Interviewer: Which surface does this minibinder cover on TsaE, a tRNA threonylcarbamoyladenosine biosynthesis protein from FCB group bacteria?

Target: MSNRTITRVSSSPDQTHGFGRDLAAQIEPGDCVALTGDLGSGKTCFVQGVCAGLNVTDYVTSPTFVIVNEYEGVSPDGKQMPVYHFDLYRLGSPDELYEIGCDDLFYGEGVCLIEWADLGGDLIPDHAIDVHFVHVGEMVRNLTIES

Starting binder: PPPLTEAELRAIADRLAAELGRRGYALAARKLGPSGWVEQRVRRLADPPGVPSHKQYFYRPTEETMRRAAERAIISLELRAAARRARQ

Predicted structure:
């Protein structure tokens, strides 16, 4: 397992989206991306970028009331694969994830994109790519990507 | 909101399925355990049986949140179908 830390500065939603698309080129089936950061920090915009890079044709939007959306994506080698977009903001406790069979999703053959991943506690896989967003200006965000 | 009972979820799902059926979509929903999780599945009636449904998972939904999610699912299903038609 390679341990890398990359820092990026985004000054626009387009840049945040672009960084997500760049990450998608390194994503393999079975990977999880754990996103953390405050409301409005760009997590969903980044997810939209990742999904674009994985050729997701679904309507990608903040899940909000829906905790998990399943999209259809394409792996870098051209095989169709599911993309699971989680938003854990409304999760009462990490144990609630067990009821939807999260282990099957996190450790399966698809890709998991997990917003508010810190609310998932120890259930978030150790192998997840961590992306942390920090507001540093009105339109400016720092993204720290640890893989 | 409090967890939907089996009867409440069935009634909501039946209403939404009727609404969506008139538009060419099927909807089903079921409880996942005791805490209030619900799985909602939507599919295009025109799609072959092997085409996966669109799946959504809610924590303690209401009829309104299920309806809004179904509208988003329909958008995704139409985009998926368009993409399938574009492939050779």
């Amino acid at each position: 397992m390679s341990n890398r830390t990359i820092t990026r500065v985004s000054s626009s939603p387009d840049q945040t989206h672009g960084f997500g698309r760049d990450l998608a080129a390194q994503i393999e089936p079975g990977d999880c991306v754990a996103l953390t950061g405050d409301l409005g920090s760009g997590k969903t915009c980044f997810v939209q970028g990742v999904c674009a890079g994985l050729n997701v044709t679904d309507y990608v939007t903040s899940p909000t009331f829906v905790i998990v959306n399943e999209y259809e994506g394409v792996s870098p080698d051209g095989k169709q694969m599911p993309v699971y977009h989680f938003d854990l903001y409304r999760l009462g406790s990490p144990d609630e994830l067990y009821e939807i069979g999260c282990d099957d999703l996190f450790y399966g053959e698809g890709v998991c994109l997990i917003e508010w991943a810190d609310l998932g506690g120890d259930l978030i896989p150790d192998h997840a790519i961590d992306v942390h967003f920090v507001h540093v200006g009105e339109m400016v965000r720092n993204l720290t990507i640890e893989s | 909101p409090p967890p939907l009972t089996e009867a409440e979820l069935r009634a909501i799902a039946d209403r939404l399925a009727a609404e969506l059926g008139r538009r060419g979509y099927a909807l089903a929903a079921r409880k996942l355990g005791p805490s209030g999780w619900v799985e909602q599945r939507v599919r295009r009636l025109a799609d072959p049986p092997g085409v996966p449904s669109h799946k959504q998972y809610f924590y303690r939904p209401t009829e309104e949140t299920m309806r809004r999610a179904a509208e988003r699912a329909i958008i995704s299903l139409e985009l998926r179908a368009a993409a399938r038609r574009a492939r050779q």

Designer: An exposed strand, the loops around it and a neighboring helix. The binder pairs its third strand with the target's and lays its second helix across a loop. Every structure and binding effect here comes from computation, not measurement.

Interviewer: Each step mutates the parent, the best binder so far. Arg68, in the binder's second helix, grazes target Phe65. Is Arg68Phe predicted to strengthen or weaken binding?

Designer: Neither; predicted binding stays about the same. The new ring rests against target Phe65, apparently to little benefit, so the parent stays.

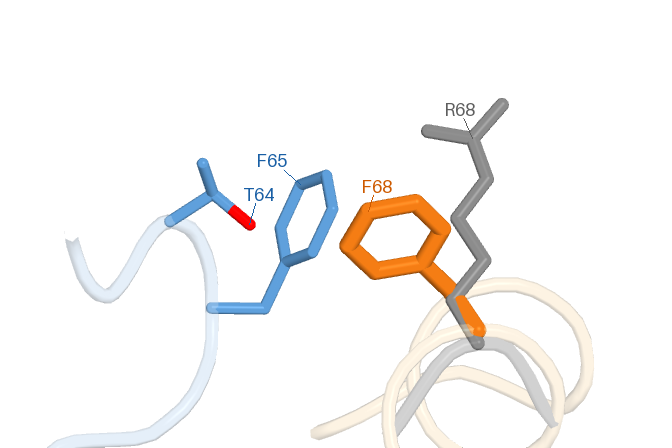
Arg68Phe near target Thr64 and Phe65, with the old side chain gray, the new one orange and target residues blue. In every panel, a dashed line is a polar contact in that particular model; the text counts only contacts that most of the models share.

Interviewer: On the binder's third strand, Lys55 makes backbone hydrogen bonds and a salt bridge with target Glu70, while Gln56 touches target Val66. Where does Lys55Phe with Gln56Arg land relative to the parent?

Designer: Far below it, with no reliable predicted pose. Phenylalanine cannot form that salt bridge, but either mutation could be responsible.

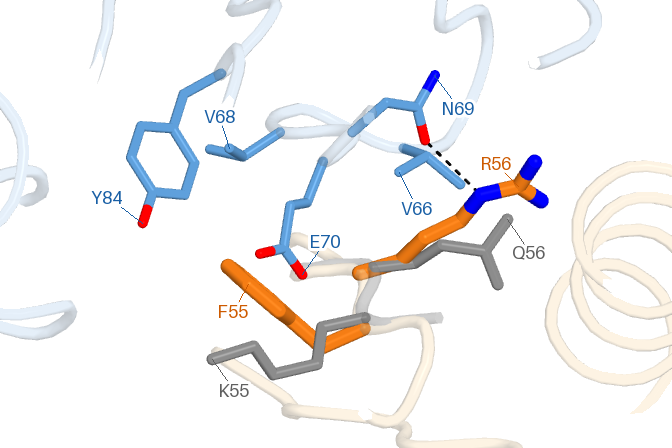
Lys55Phe and Gln56Arg with target Val66, Val68, Asn69 and Glu70.

Interviewer: Trp37, on the binder's second strand, contacts target Ile67, Leu91, Glu96, Glu99 and Ile100, and hydrogen-bonds to the Glu96 backbone. How would binding shift with Trp37Met?

Designer: It would probably strengthen, and this becomes the parent. Methionine keeps only Glu96, Glu99 and Ile100, while binder Ser35 gains target Glu96 and binder Tyr59 gains target Gly92. A slimmer, flexible side chain may let its neighbors settle closer.

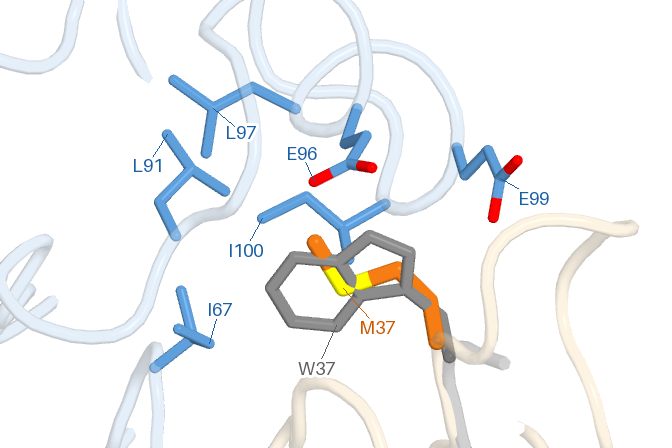
Trp37Met among target Ile67, Leu91, Glu96, Glu99 and Ile100.

Interviewer: Binder Tyr59, on the third strand, touches target Ile67 and Gly92 and hydrogen-bonds to Glu96. Binder Arg80, in the second helix, forms salt bridges with target Asp58 and Glu72 and a hydrogen bond to the Glu70 backbone. Is binding preserved, improved or reduced following Tyr59Val with Arg80Lys?

Designer: Greatly reduced, in the prediction. Valine retains only Ile67, and lysine only Asp58. Both lose reach and hydrogen-bonding capacity, so either could explain it.

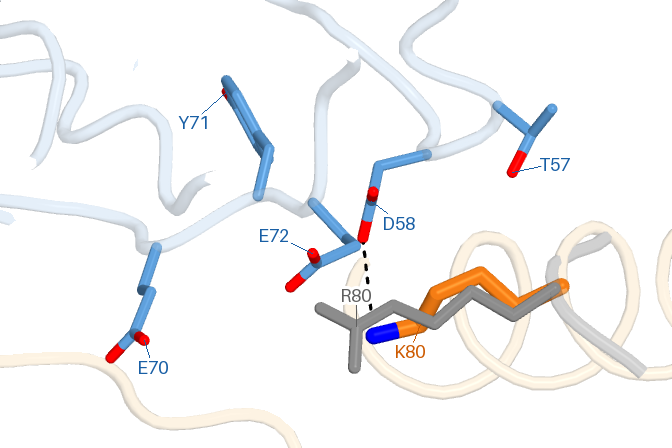
Arg80Lys near target Asp58, Glu70 and Glu72.

Interviewer: Binder Gln56 now hydrogen-bonds to target Asn69. Is Gln56Arg alone predicted to strengthen or weaken binding?

Designer: To weaken it sharply, leaving no dependable pose. Arginine may be too long, or wrongly charged, for a spot that suits a neutral amide. It could also account for the earlier pair's result.

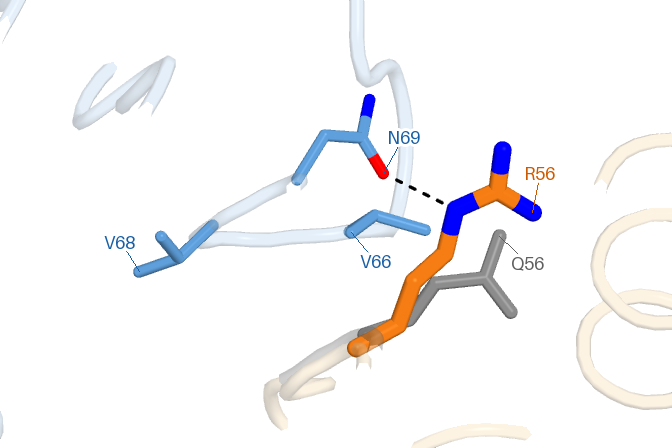
Gln56Arg beside target Val66, Val68 and Asn69.

Interviewer: Binder Tyr57 pairs its backbone with target Ile67 and Val68, and touches Val68 and Ile100. Binder Leu79, in the second helix, leans on target Tyr59. Where does Tyr57His with Leu79Glu land?

Designer: Well below the parent; the prediction finds no settled pose. Both mutations make hydrophobic contacts more polar, a plausible cost that cannot be divided between them.

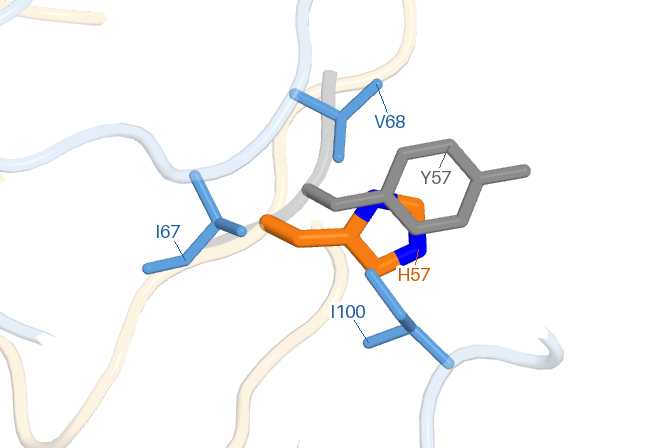
Tyr57His with target Ile67, Val68 and Ile100.

Interviewer: Back to binder Lys55, paired with target Glu70 through both backbone and charge. How would binding shift with Lys55Gln?

Designer: It would likely weaken a great deal. Glutamine only brushes target Val68, Asn69 and Glu70, losing the salt bridge and the backbone bonds. The positive charge seems to hold this end of the strand in place.

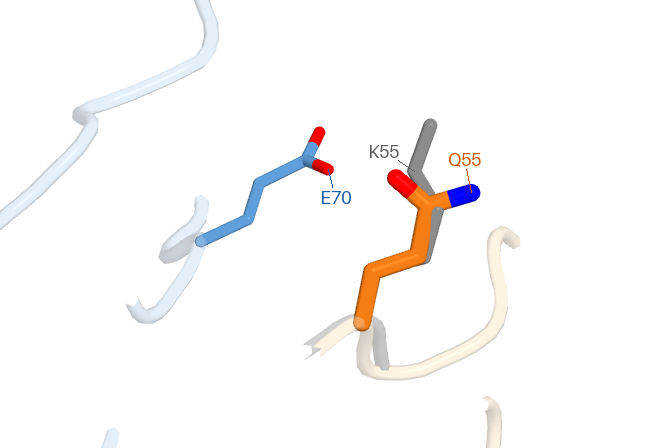
Lys55Gln opposite target Glu70.

Interviewer: Binder Met37 lies against target Glu96, Glu99 and Ile100. Is binding preserved, improved or reduced following Met37Asn?

Designer: Predicted binding is much reduced. Asparagine still meets Glu99 and Ile100, but both it and binder Ser35 lose Glu96. Taken with tryptophan, this suggests the site prefers a hydrophobic side chain of moderate size.

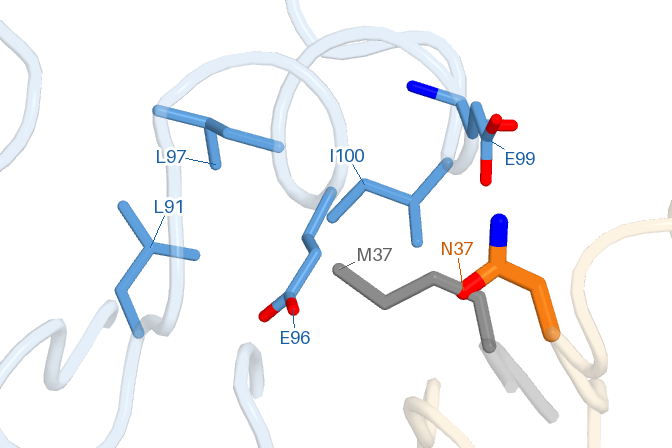
Met37Asn near target Glu96, Glu99 and Ile100.

Interviewer: Binder Arg80 links target Asp58, Glu72 and the Glu70 backbone. Is Arg80Ile predicted to strengthen or weaken binding?

Designer: To weaken it severely, with no trustworthy pose. A short hydrocarbon offers these acidic residues neither charge nor hydrogen bonds, which probably removes an anchor.

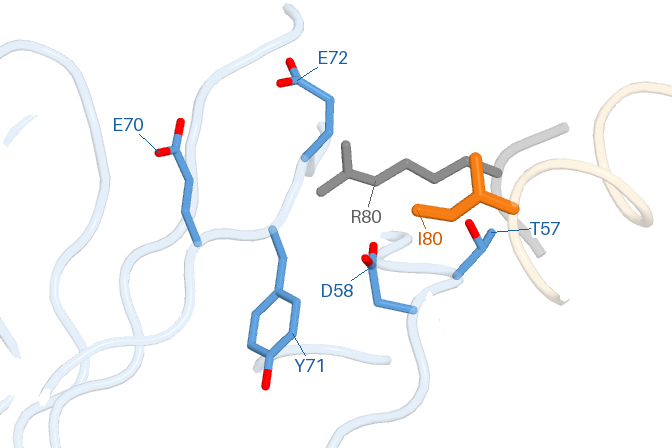
Arg80Ile facing target Asp58, Glu70 and Glu72.

Interviewer: Binder Tyr57 covers target Val68 and Ile100. Where does Tyr57Arg land relative to the parent?

Designer: Below it, as predicted. Arginine keeps the strand pairing and the Val68 contact, but trades packing against Ile100 for a hydrogen bond to its backbone. Binder Lys55 also loses its salt bridge. An aromatic ring probably suits this hydrophobic patch better.

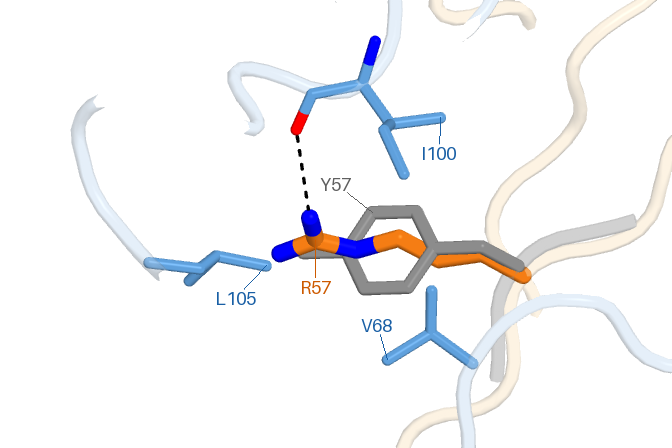
Tyr57Arg near target Val68, Ile100 and Leu105.

Interviewer: Gln40, on the binder's second strand, has no lasting target contact. Thr65, in its second helix, touches target Phe65. How would binding shift with Gln40Arg and Thr65Asp?

Designer: It would probably strengthen, and both carry forward. Aspartate keeps Phe65 and adds a salt bridge to target Arg90, while Arg40 still makes no steady contact. Binder Met37 also gains target Ile67. The charge pair is a tempting explanation, but neither mutation is tested alone.

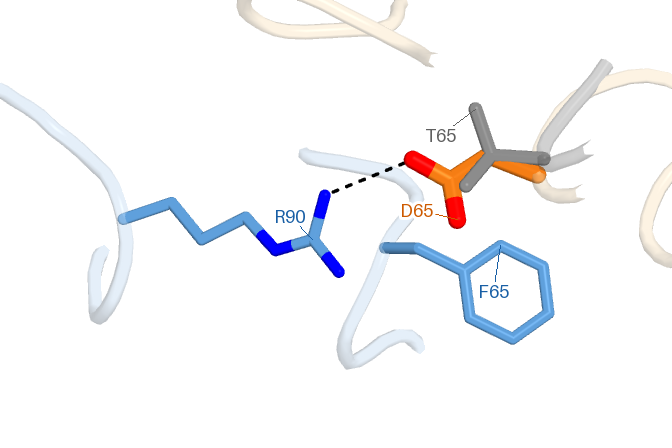
Thr65Asp with target Phe65 and Arg90.

Interviewer: Arg72, in the binder's second helix, touches target Tyr59 and Phe65 and hydrogen-bonds to the Ser62 backbone. Is binding preserved, improved or reduced following Arg72Tyr?

Designer: Improved, by prediction, giving a new parent. The ring lies against target Tyr59, Thr61 and Pro63. Binder Phe58 now touches target Phe65, binder Tyr59 pairs with that residue's backbone, and binder Arg60 forms a salt bridge with target Glu96. A flat ring seems to fit this loop and help the strands pair further.

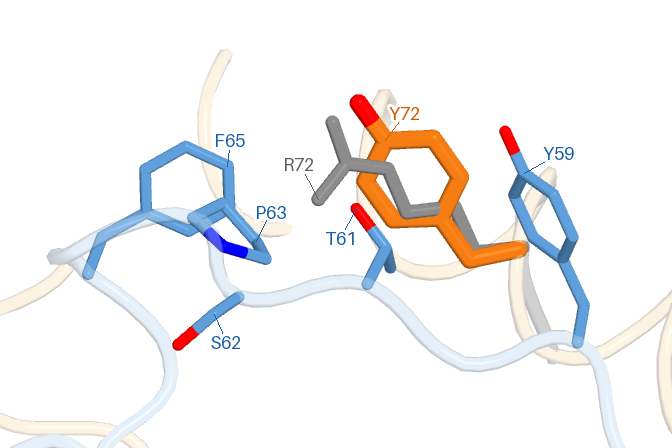
Arg72Tyr beside target Tyr59, Thr61, Ser62, Pro63 and Phe65.

Interviewer: Binder Arg80 still bridges target Asp58 and Glu72. Is Arg80Phe predicted to strengthen or weaken binding?

Designer: To weaken it greatly. The ring touches Glu72, but the salt bridges and hydrogen bond disappear, and binder Ala83 loses target Thr57. Bulk apparently cannot replace arginine's polar network.

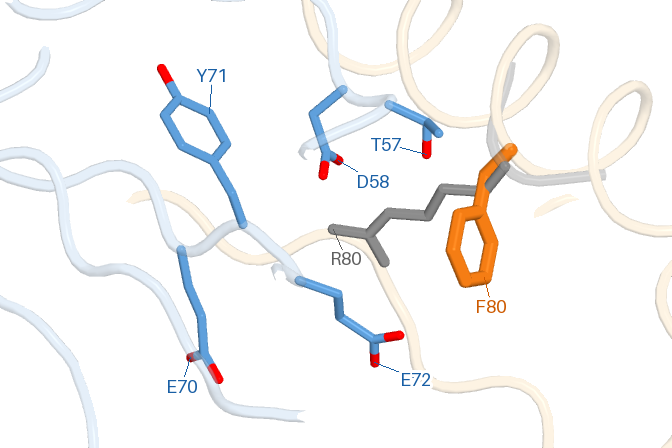
Arg80Phe near target Thr57, Asp58, Glu70 and Glu72.

Interviewer: Ser35, in a binder loop, touches target Glu96 and hydrogen-bonds to Glu99 through backbone and side chain. Where does Ser35Phe land?

Designer: On par in the prediction, so the parent keeps serine. Phenylalanine retains the backbone bond and lies against both glutamates, perhaps offsetting the lost hydroxyl bond.

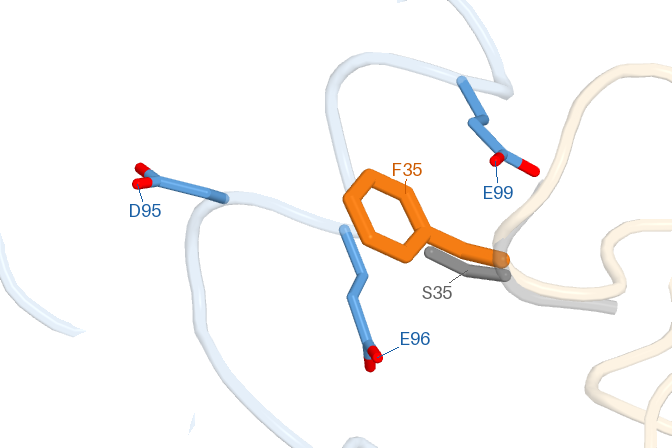
Ser35Phe beside target Asp95, Glu96 and Glu99.

Interviewer: Phe58, on the binder's third strand, contacts target Phe65 and Val66. Ala83, in its second helix, touches target Thr57. How would binding shift with Phe58Met and Ala83Ser?

Designer: It would likely weaken considerably. Neither new residue holds a steady contact, the pose moves, and binder Arg60 loses its salt bridge. Lost nonpolar packing at either site could be the cause.

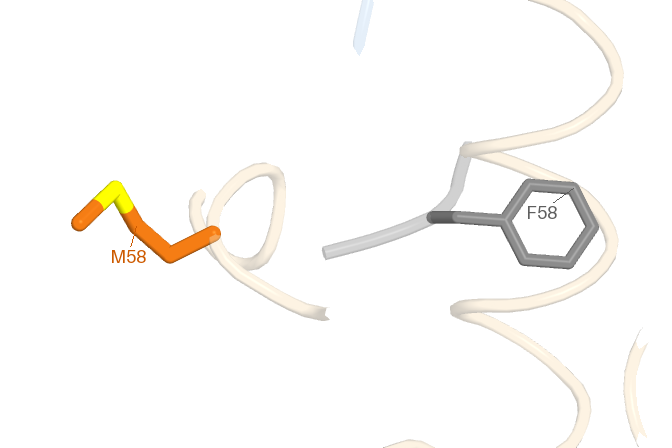
Phe58Met, with the old binder laid onto the new pose and no target residue close enough to draw.

Interviewer: Binder Ser35 sits at target Glu96 and Glu99, and binder Ala83 at target Thr57. Is binding preserved, improved or reduced following Ser35Gln with Ala83Tyr?

Designer: Heavily reduced in the prediction, with no credible pose. Since position 35 accepts phenylalanine, crowding by tyrosine at 83 is plausible, though glutamine's part remains unknown.

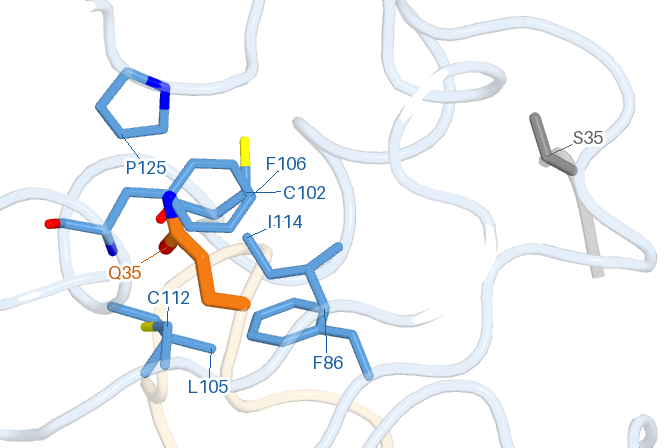
Ser35Gln, with the variant laid onto the parent's pose, near target Phe86, Cys102, Leu105 and Phe106.

Interviewer: Leu32, in a binder loop, touches target Ile100, and binder Leu79 touches target Tyr59. Is Leu32Phe with Leu79Phe predicted to strengthen or weaken binding?

Designer: To weaken it substantially. Phe79 keeps its partner, but Phe32 has none, and binder Ser35 and Met37 lose contacts too. That suggests a disturbed loop, without clearing Phe79.

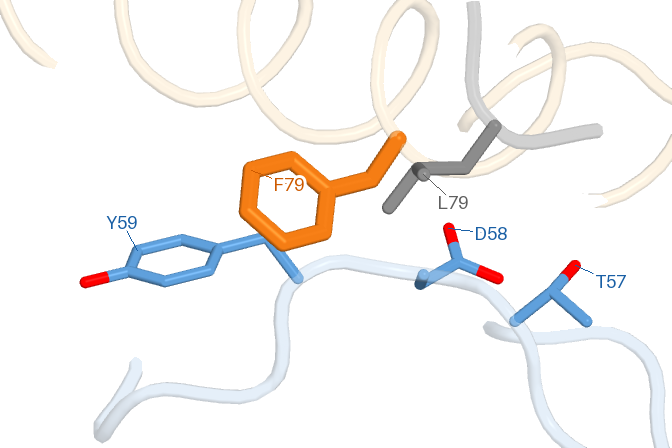
Leu79Phe near target Thr57, Asp58 and Tyr59.

Interviewer: Binder Ser35 hydrogen-bonds to target Glu99, while binder Tyr57 pairs with the target strand and covers Val68 and Ile100. Where does Ser35Asn with Tyr57Glu land?

Designer: Far below the parent, without a convincing predicted pose. Glutamate brings negative charge to a hydrophobic patch on an acidic surface, a likely cost, although asparagine may contribute.

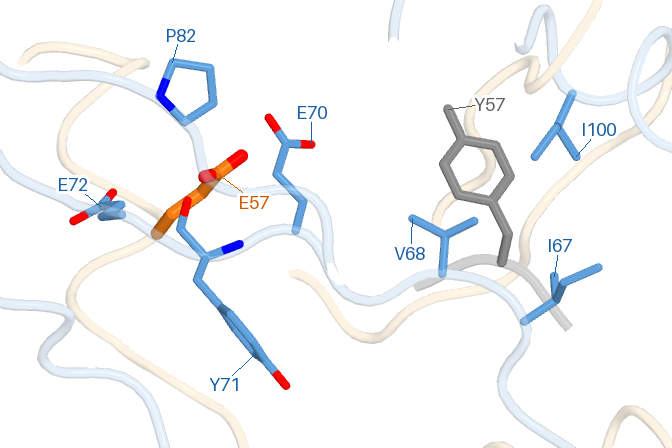
Tyr57Glu, with the variant laid onto the parent's pose, near target Ile67, Val68, Glu70 and Ile100.

Interviewer: Binder Tyr72 rests on target Tyr59, Thr61 and Pro63. How would binding shift with Tyr72Asn?

Designer: It would likely weaken. Asparagine reaches only target Tyr59, and the extra strand pairing and the salt bridge from binder Arg60 disappear. This supports the idea that the loop favors a broad ring.

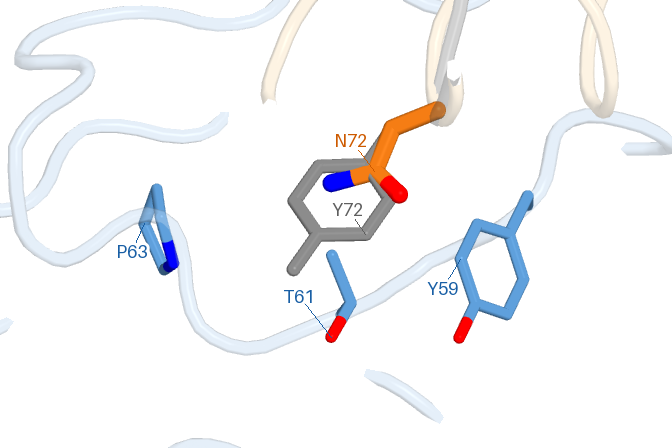
Tyr72Asn with target Tyr59, Thr61 and Pro63.

Interviewer: Which design comes out best overall?

Designer: The one carrying Trp37Met, Gln40Arg, Thr65Asp and Arg72Tyr. It is predicted to bind far better than the start, with a confidently modelled interface.

Final binder: PPPLTEAELRAIADRLAAELGRRGYALAARKLGPSGMVERRVRRLADPPGVPSHKQYFYRPTEEDMRRAAEYAIISLELRAAARRARQ

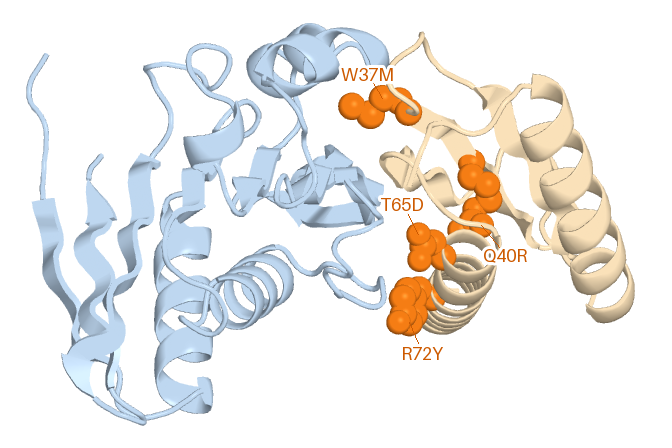
The whole final complex, with the target pale blue, the binder pale orange and side chains that differ from the start as orange spheres.

Interviewer: What does this target want from a binder?

Designer: The predictions favor a strand paired along target Phe65 to Glu70, with binder Lys55 supplying positive charge, Gln56 a neutral amide and Tyr57 an aromatic cover for target Val68 and Ile100. Binder Arg80 anchors the helix at target Asp58 and Glu72. They also favor flexible, hydrophobic methionine at binder position 37 and tyrosine at 72, against the target loop around Pro63.

Paired mutations give weaker support for aspartate at binder position 65, facing target Arg90, and for keeping binder Leu32, Phe58, Tyr59, Leu79 and Ala83. Phenylalanine at binder 35 or 68 makes little predicted difference. The predictions argue against removing the charge at binder 55 or 80, putting arginine at 56 or 57, and shrinking 37 or 72 to a short polar side chain.